# A nanobody interface on an MGMT family protein

The target is an MGMT family protein from Gemmatimonas sp.: MSTRPAHPSTRSTRARSAVAKRDGAPAPHVKTLTDAKGSSYPPGRMLIASPLAVQDELASVPEGRVITAPQLRARLARRFGADYTCPITTGIFLRIVAEAALEEARAGEVPVWRVVSENGALLDKLPGGPERQAARLQAEGVAVVRRRSRWFVDDMEHVAMTG

The starting binder is a nanobody (VHH): QVQLVESGGGSVQPGGSLRLSCVVSGYTFSTFWMGWFRQVPGKGLEWVSGIIPETGKTYYADSVKGRFTISQDNAKNTVYLQMNSLKPEDTAMYYCAAQVADIFADEPENYWGKGTQVTVSS

Computed backbone of the complex, before any changes:
């Protein structure tokens, strides 16, 4: 069975597809930070997840529910025995997951549209855009509203994941 | 905009106790990390204690372990620092700080309160 992408680029570029980035990323690992003085991060065990770990965690978000970025990070940290998950790399990995799903024509199967900000705002920078995200959430029975230039989930207490 | 307002400072005798509060205002709580720092006149900032709101994990500088306790009340958007067995060396301006990181942010943003004075003297 081949371990290579089906159609690698034949041009002289070195750019990697999102699928290649997802599948080739290092496994999740925990970095221990011992000094918070002057640091952007607290002391403790920080998880650097992976695109595949993020993808797997999203699979647990059922139709009709949404998950916030803090909830996603907390769930990842618990799964891997860390104190918290790096917010910056988690966002990067979510983008890779979304782009990989598009490359594989599996955008409807990987529920990246169920991720929202903590206040319920839809993600302007999600591949496919917030209008498409709103439509997908509405199709699942999640009420969304437009307030001026942004979309929001209407009733976060009802639809947000627990735990 | 996230804003932090400290309260609860004051003067106490050695061995006394104080409880500092830091009320977070702004939009919904999206804070990655919160903590307390202190500054003694003529010296730099010293980290005191921290908490990760989403997981509840707490951290302490060695100089305050066993005497100070950080906690949170998410319903009130408030972080507390219970300071027991206070010493003259604990005299300082105490600052609450928060680090916020939204999804897809390129880097976290840091916010600081204006501080509350704690004075420990007989």
């Amino acid at each position: 069975m081949s371990t290579r992408p089906a159609h690698p680029s034949t041009r002289s570029t070195r750019a990697r597809s999102a699928v290649a980035k997802r599948d080739g990323a290092p496994a999740p690992h925990v970095k221990t930070l011992t000094d918070a003085k002057g640091s952007s991060y607290p002391p403790g065990r920080m998880l650097i997840a992976s695109p595949l770990a993020v993808q797997d965690e999203l699979a647990s978000v059922p139709e009709g529910r949404v998950i916030t970025a803090p909830q996603l990070r907390a769930r990842l940290a618990r799964r891997f025995g860390a104190d918290y998950t790096c917010p910056i790399t988690t966002g990067i990995f979510l983008r890779i997951v979304a782009e990989a799903a598009l490359e594989e024509a599996r955008a409807g199967e990987v529920p990246v549209w169920r991720v929202v900000s903590e206040n319920g705002a839809l993600l302007d920078k999600l591949p496919g855009g917030p209008e498409r995200q709103a439509a997908r959430l509405q199709a699942e029975g999640v009420a969304v509203v437009r307030r001026r230039s942004r979309w929001f989930v209407d009733d976060m207490e009802h639809v947000a994941m627990t735990g | 905009q996230v804003q932090l307002v400290e309260s609860g400072g004051g003067s106490v005798q050695p061995g006394g106790s104080l409880r500092l509060s830091c009320v977070v205002s702004g939009y919904t709580f999206s804070t990655f990390w919160m903590g307390w720092f202190r500054q003694v006149p003529g010296k730099g900032l010293e980290w005191v204690s921290g908490i990760i709101p989403e997981t509840g994990k707490t951290y302490y500088a060695d100089s305050v372990k066993g005497r100070f306790t950080i906690s949170q009340d998410n319903a009130k958007n408030t972080v507390y620092l219970q300071m027991n067995s206070l010493k003259p060396e604990d005299t300082a301006m105490y600052y609450c700080a928060a680090q916020v990181a939204d999804i897809f942010a390129d880097e976290p943003e840091n916010y600081w309160g204006k501080g509350t004075q704690v004075t420990v003297s007989s």

Numbering runs sequentially along each chain and follows no antibody scheme. At one side of the site, the target's A69, G91, L94 and L123 form a largely nonpolar pocket, bordered by R95 and K125, that receives I103 and F104 of the binder's CDR3. At the other, target loops carrying S40 to P43 and D83 to Y84 meet binder F32 and W33 in CDR1, W47 in the framework, and I52, K57 and Y59 in CDR2. Binder E54 lies against the target helix containing P70 and A74.

All structures here are computed, and every statement about stronger or weaker binding rests on prediction, with nothing measured. Each mutant is built from and compared with the parent sequence, meaning the best design up to that point.

## The CDR3 pocket and the CDR2 face

The first mutant changes F to Y at position 104 and is expected to be a weaker binder. Binder F104 rests against target G91, L94, R95, L123 and K125, while the tyrosine version cannot be placed reliably on the target. The added hydroxyl may be hard to accommodate among these mostly nonpolar surfaces. F104 stays.

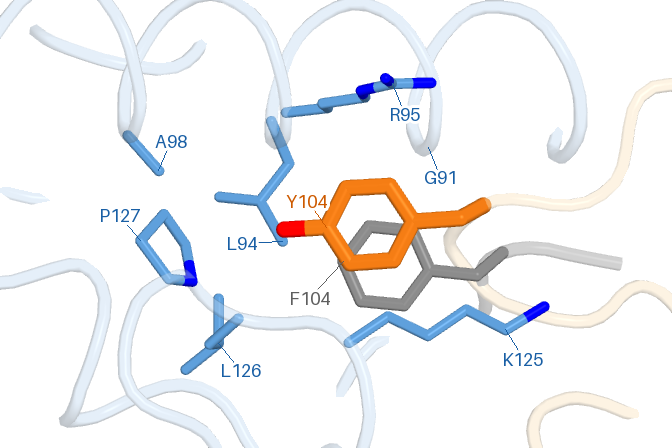
F to Y at binder position 104 is shown near target L94, R95 and K125, with the old side chain gray, the new one orange and target residues blue. Dashes in these pictures mark polar contacts in a single prediction; the description keeps to bonds found in a majority of the models.

The next mutant combines F to Y at position 29, I to V at position 52 and K to H at position 57. It is expected to be a much stronger binder. Binder K57 forms a salt bridge with target D83; H57 gives that up, lies against both D83 and Y84, and hydrogen bonds to the target backbone at P43, a bond that binder Y59 loses. Binder V52 keeps the isoleucine's contacts with target P42 and Y84, and position 29 still only grazes target E118. Nearby, binder E54 gains contact with target R73, and binder T55 with target D83 and Y84.

A closer seating of CDR2 is a plausible explanation, though no single mutation can take the credit. All three are carried into the new parent sequence.

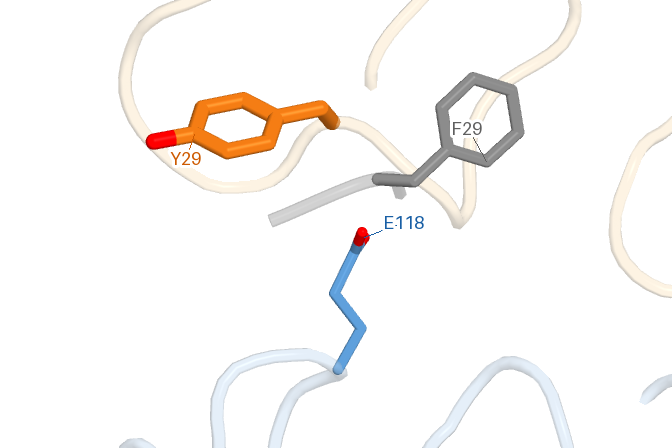
F to Y at binder position 29 is shown beside target E118.

A much weaker binder is expected from V to Y at position 52, Q to R at position 99 and I to Q at position 103. In the parent sequence, V52 touches target P42 and Y84, Q99 hydrogen bonds to the backbone of target S40, and I103 occupies the nonpolar pocket. The mutant gives no dependable complex, so crowding at 52 or 99 and a polar amide in the pocket are only possible causes.

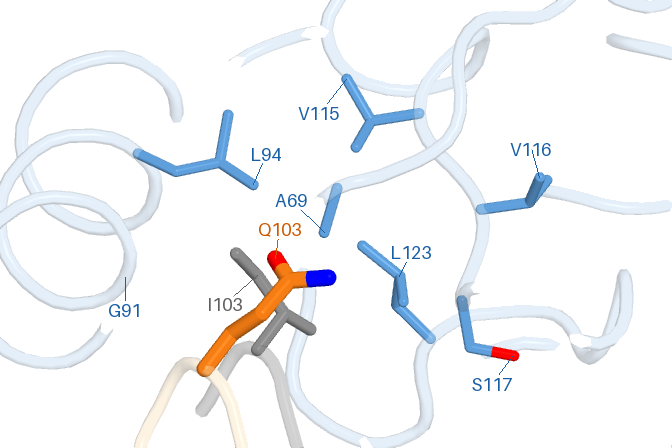
I to Q at binder position 103 is shown among target A69, G91, L94 and L123.

With Y to D at position 29, E to Y at position 54 and F to W at position 104, the nanobody is expected to be a weaker binder. New hydrogen bonds join the backbones of binder D29 and target E118, binder Y54 and the backbone of target T85, and binder W104 and target D124. However, position 54 loses its salt bridge with target R73, position 104 leaves target R95, and binder I103 leaves target G91. The new bonds apparently fail to repay the lost charge pair and altered pocket fit, and the parent sequence is kept.

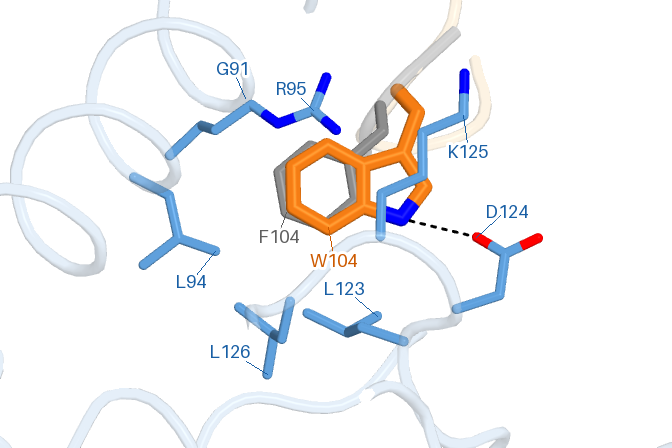
F to W at binder position 104 is shown with target L94, R95, D124 and K125.

## CDR1 beside target E118

Changing T to S at position 31 is expected to give a much weaker binder. Binder T31 hydrogen bonds to target E118 through its backbone and side chain, whereas serine hardly reaches it. CDR2 also shifts: binder H57 loses its bond to target P43, and binder V52 and T55 lose some packing, although binder Y59 gains contacts with target G44 and D83. Since serine retains a hydroxyl, threonine's branched shape may be what holds this stretch in a bonding position.

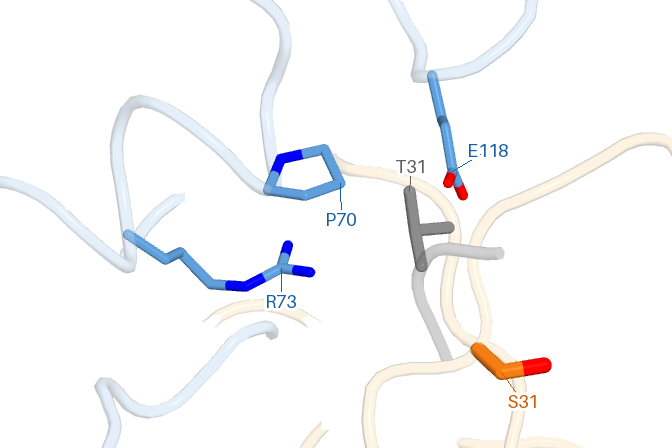
T to S at binder position 31 is shown near target P70, R73 and E118.

The mutant with S to R at position 30 is also expected to be a much weaker binder. Both residues only brush target E118, so the added positive charge yields no salt bridge there. Binder T31 loses its backbone bond to E118, and binder H57 loses its hold on target P43 and Y84, while binder Y59 takes over the P43 bond. The cost seems to come indirectly, through a change in how the nanobody sits.

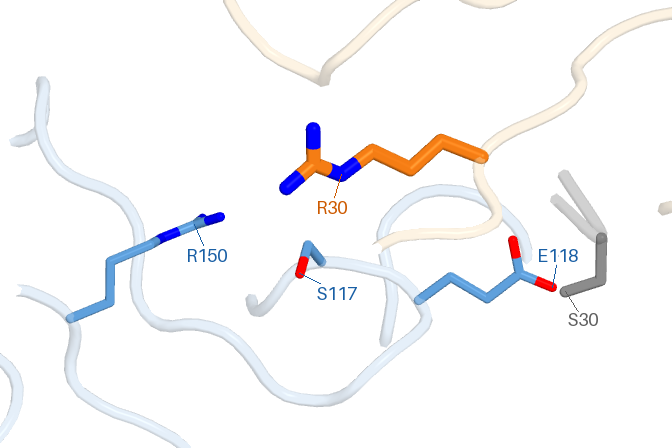
S to R at binder position 30 is shown near target S117, E118 and R150, with the old binder overlaid on the new pose.

## CDR2 along the target helix

Together, Y to W at position 29, E to R at position 54 and F to L at position 104 are expected to make a far weaker binder. No trustworthy pose emerges to explain this. Arginine would put a like charge where binder E54 pairs with target R73, and leucine would offer the pocket less surface than binder F104, but these effects cannot be separated from the added bulk at 29.

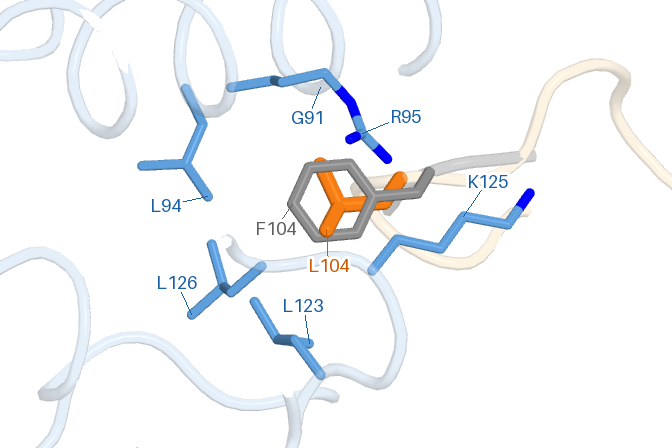
F to L at binder position 104 is shown among target L94, R95, L123 and L126.

Another mutant carries Y to R at position 29, T to F at position 55 and D to M at position 102, and the expectation is a much weaker binder. Of the replaced residues, T55 is the most engaged, fitting against target A74, D83 and Y84 and hydrogen bonding to the D83 backbone. Binder Y29 and D102 make little or no lasting contact. Phenylalanine lacks threonine's hydroxyl and may be too large, though the mutant's placement is too uncertain to confirm this.

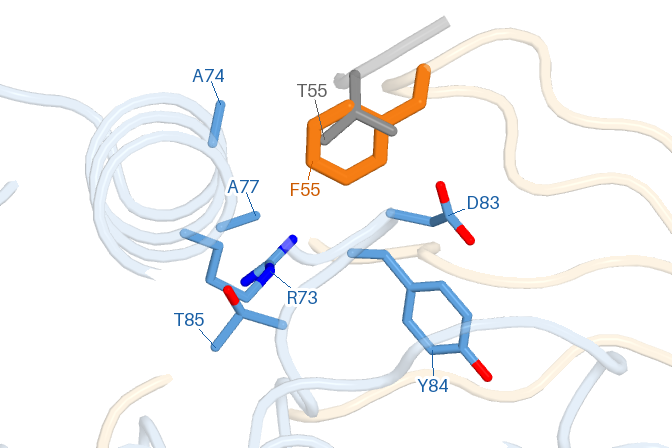
T to F at binder position 55 is shown beside target A74, D83 and Y84.

On its own, E to F at position 54 is expected to produce a much weaker binder. The ring keeps contact with target P70 and reaches Q71, but loses the packing and salt bridge with R73. Binder H57 also trades its contacts with target P43 and Y84 for a hydrogen bond to D83. This single mutation suggests that an acid beside target R73 is worth more than extra nonpolar surface. E54 stays.

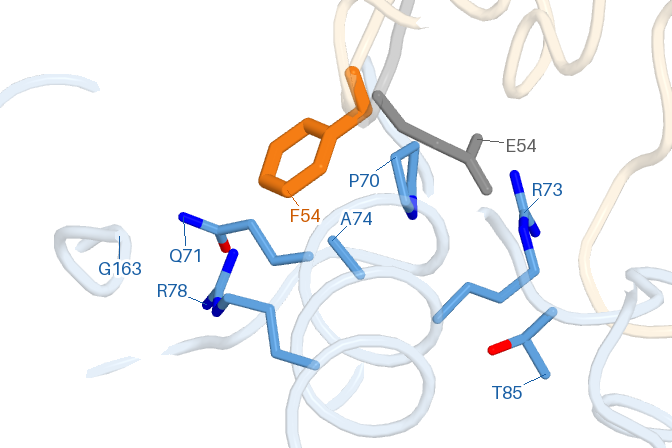
E to F at binder position 54 is shown with target P70, Q71 and R73.

## The target loops and the rim of the site

Mutating W to Y at position 33 gives what is expected to be a weaker binder. Either ring lies on target P42, but with tyrosine, binder T31 loses its backbone bond to target E118 and binder H57 loses its contacts with target P43 and Y84. The larger indole may help set the position of the surrounding loops.

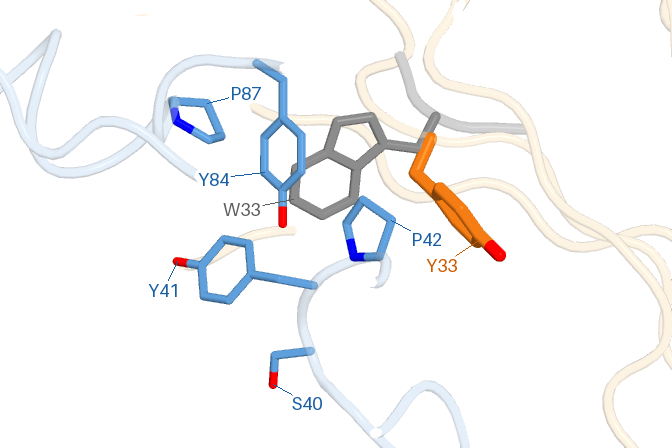
W to Y at binder position 33 is shown near target S40, Y41 and P42.

The combination of H to N at position 57, Y to N at position 59 and I to H at position 103 is expected to be a far weaker binder. It removes the binder rings that cover target P42, P43, D83 and Y84, and puts a polar ring where isoleucine meets target L94 and L123. Either change could hurt, but the modelled complex is too unreliable to tell.

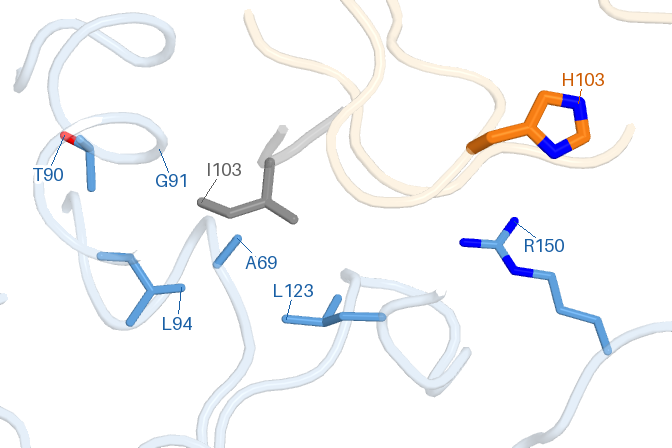
I to H at binder position 103 is shown near target A69, G91, L94 and L123, with the mutant overlaid on the earlier design's pose.

For S to Y at position 30, a much weaker binder is expected. Binder S30 makes only glancing contact with target E118, yet the tyrosine mutant finds no convincing pose. Taken with the arginine result, this suggests that the position tolerates bulk poorly, even though it contributes little direct contact.

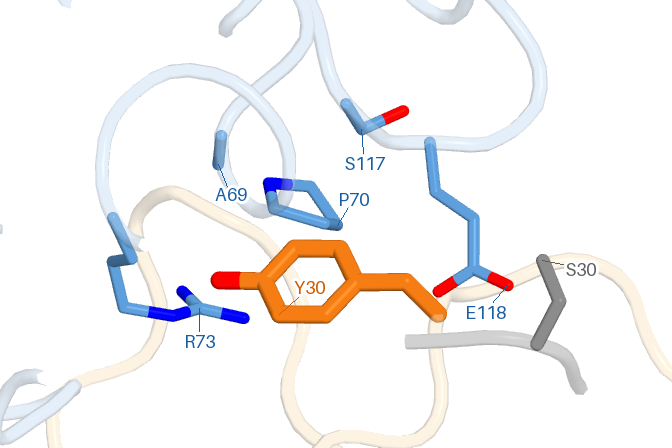
S to Y at binder position 30 is shown near target P70, R73 and E118, with the mutant overlaid on the earlier design's pose.

A mutant with Q to N at position 99, D to W at position 102 and D to Y at position 106 is expected to be a much weaker binder. The shorter N99 loses the hydrogen bond to the backbone of target S40, although binder N110 gains a bond to that residue. The new rings add little: W102 finds no lasting partner, and Y106 skims target I88 as the aspartate does. Binder T55 and H57 also lose some contacts. The shortened amide may contribute, but its effect is not isolated.

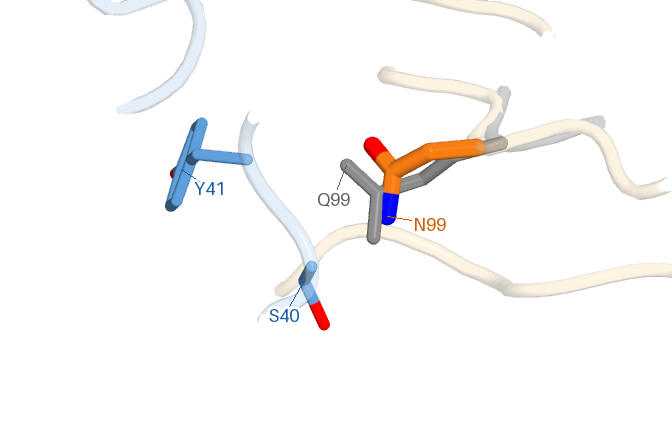
Q to N at binder position 99 is shown beside target S40 and Y41.

The mutation T to Y at position 31 is expected to yield a weaker binder. Tyrosine makes no persistent target contact, and the hydrogen bonding to target E118 disappears. That loss is shared with the serine mutant, whose larger penalty may reflect its additional disturbance of CDR2.

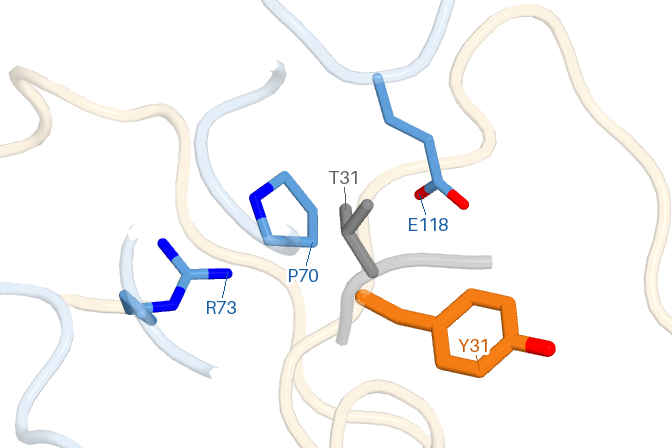
T to Y at binder position 31 is shown with target P70, R73 and E118.

## The target's proline pair

With Y to R at position 59, the mutant is expected to be a weaker binder. Binder Y59 covers target P42 and P43, while arginine touches only P43. A flexible, charged chain probably matches the proline rings less well than a flat aromatic face. The parent sequence is unchanged.

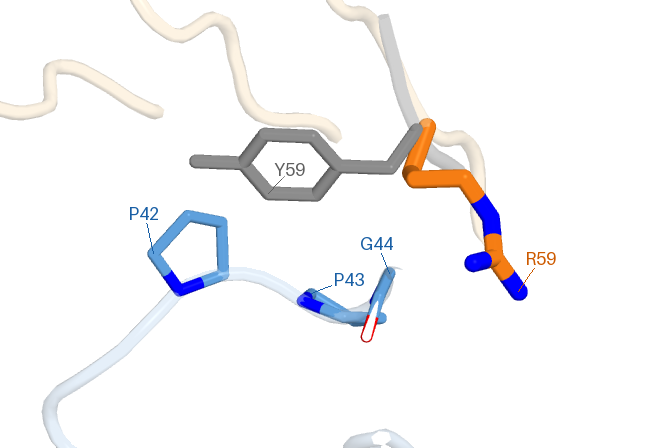
Y to R at binder position 59 is shown beside target P42, P43 and G44.

With Y to W at position 59, a stronger binder is expected. Tryptophan keeps contact with target P42 and P43 and extends to A36. Binder W47 gains contact with target Y41 and P42, while binder V52 gives up P42. The broader ring appears to cover this nonpolar patch more fully, and the mutation is carried forward.

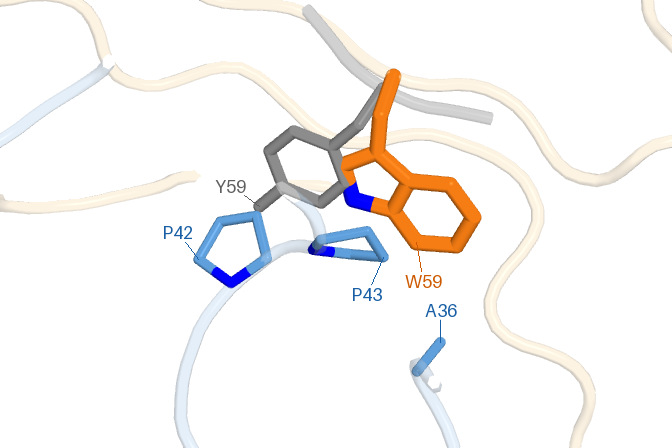
Y to W at binder position 59 is shown beside target A36, P42 and P43.

## The whole interface

The best design overall carries F to Y at position 29, I to V at position 52, K to H at position 57 and Y to W at position 59. It is expected to be a much stronger binder than the starting nanobody, and its interface is modelled with confidence. In that model, binder Y27 and Y29 also hydrogen bond to target R150, and binder S30 to target R73.

Its sequence is: QVQLVESGGGSVQPGGSLRLSCVVSGYTYSTFWMGWFRQVPGKGLEWVSGIVPETGHTWYADSVKGRFTISQDNAKNTVYLQMNSLKPEDTAMYYCAAQVADIFADEPENYWGKGTQVTVSS

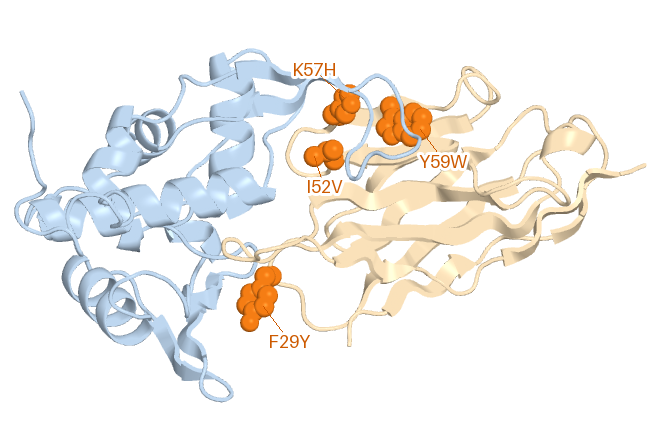
The whole final complex is shown with the target pale blue, the binder pale orange and the side chains that differ from the start as orange spheres.

The predictions favor broad aromatic surfaces over the target loop from A36 to P43, supplied by binder F32, W33, W47 and W59, with tryptophan preferred to tyrosine at 33 and 59. In the pocket around target L94 and L123, they favor keeping the nonpolar binder residues I103 and F104, although 103 is only varied alongside other positions.

Around these patches, the favored binder has an acid at 54 for target R73, threonine at 31 for target E118 and a small serine at 30. It also keeps T55, H57 and Q99, which bond to the target backbone at D83, P43 and S40, respectively. Their support comes from combined mutations, and the H57 bond vanishes in several mutants predicted to be weaker. The predictions argue against bulk at 30, a ring hydroxyl at 104, arginine at 59, and giving up an established polar contact for a larger side chain.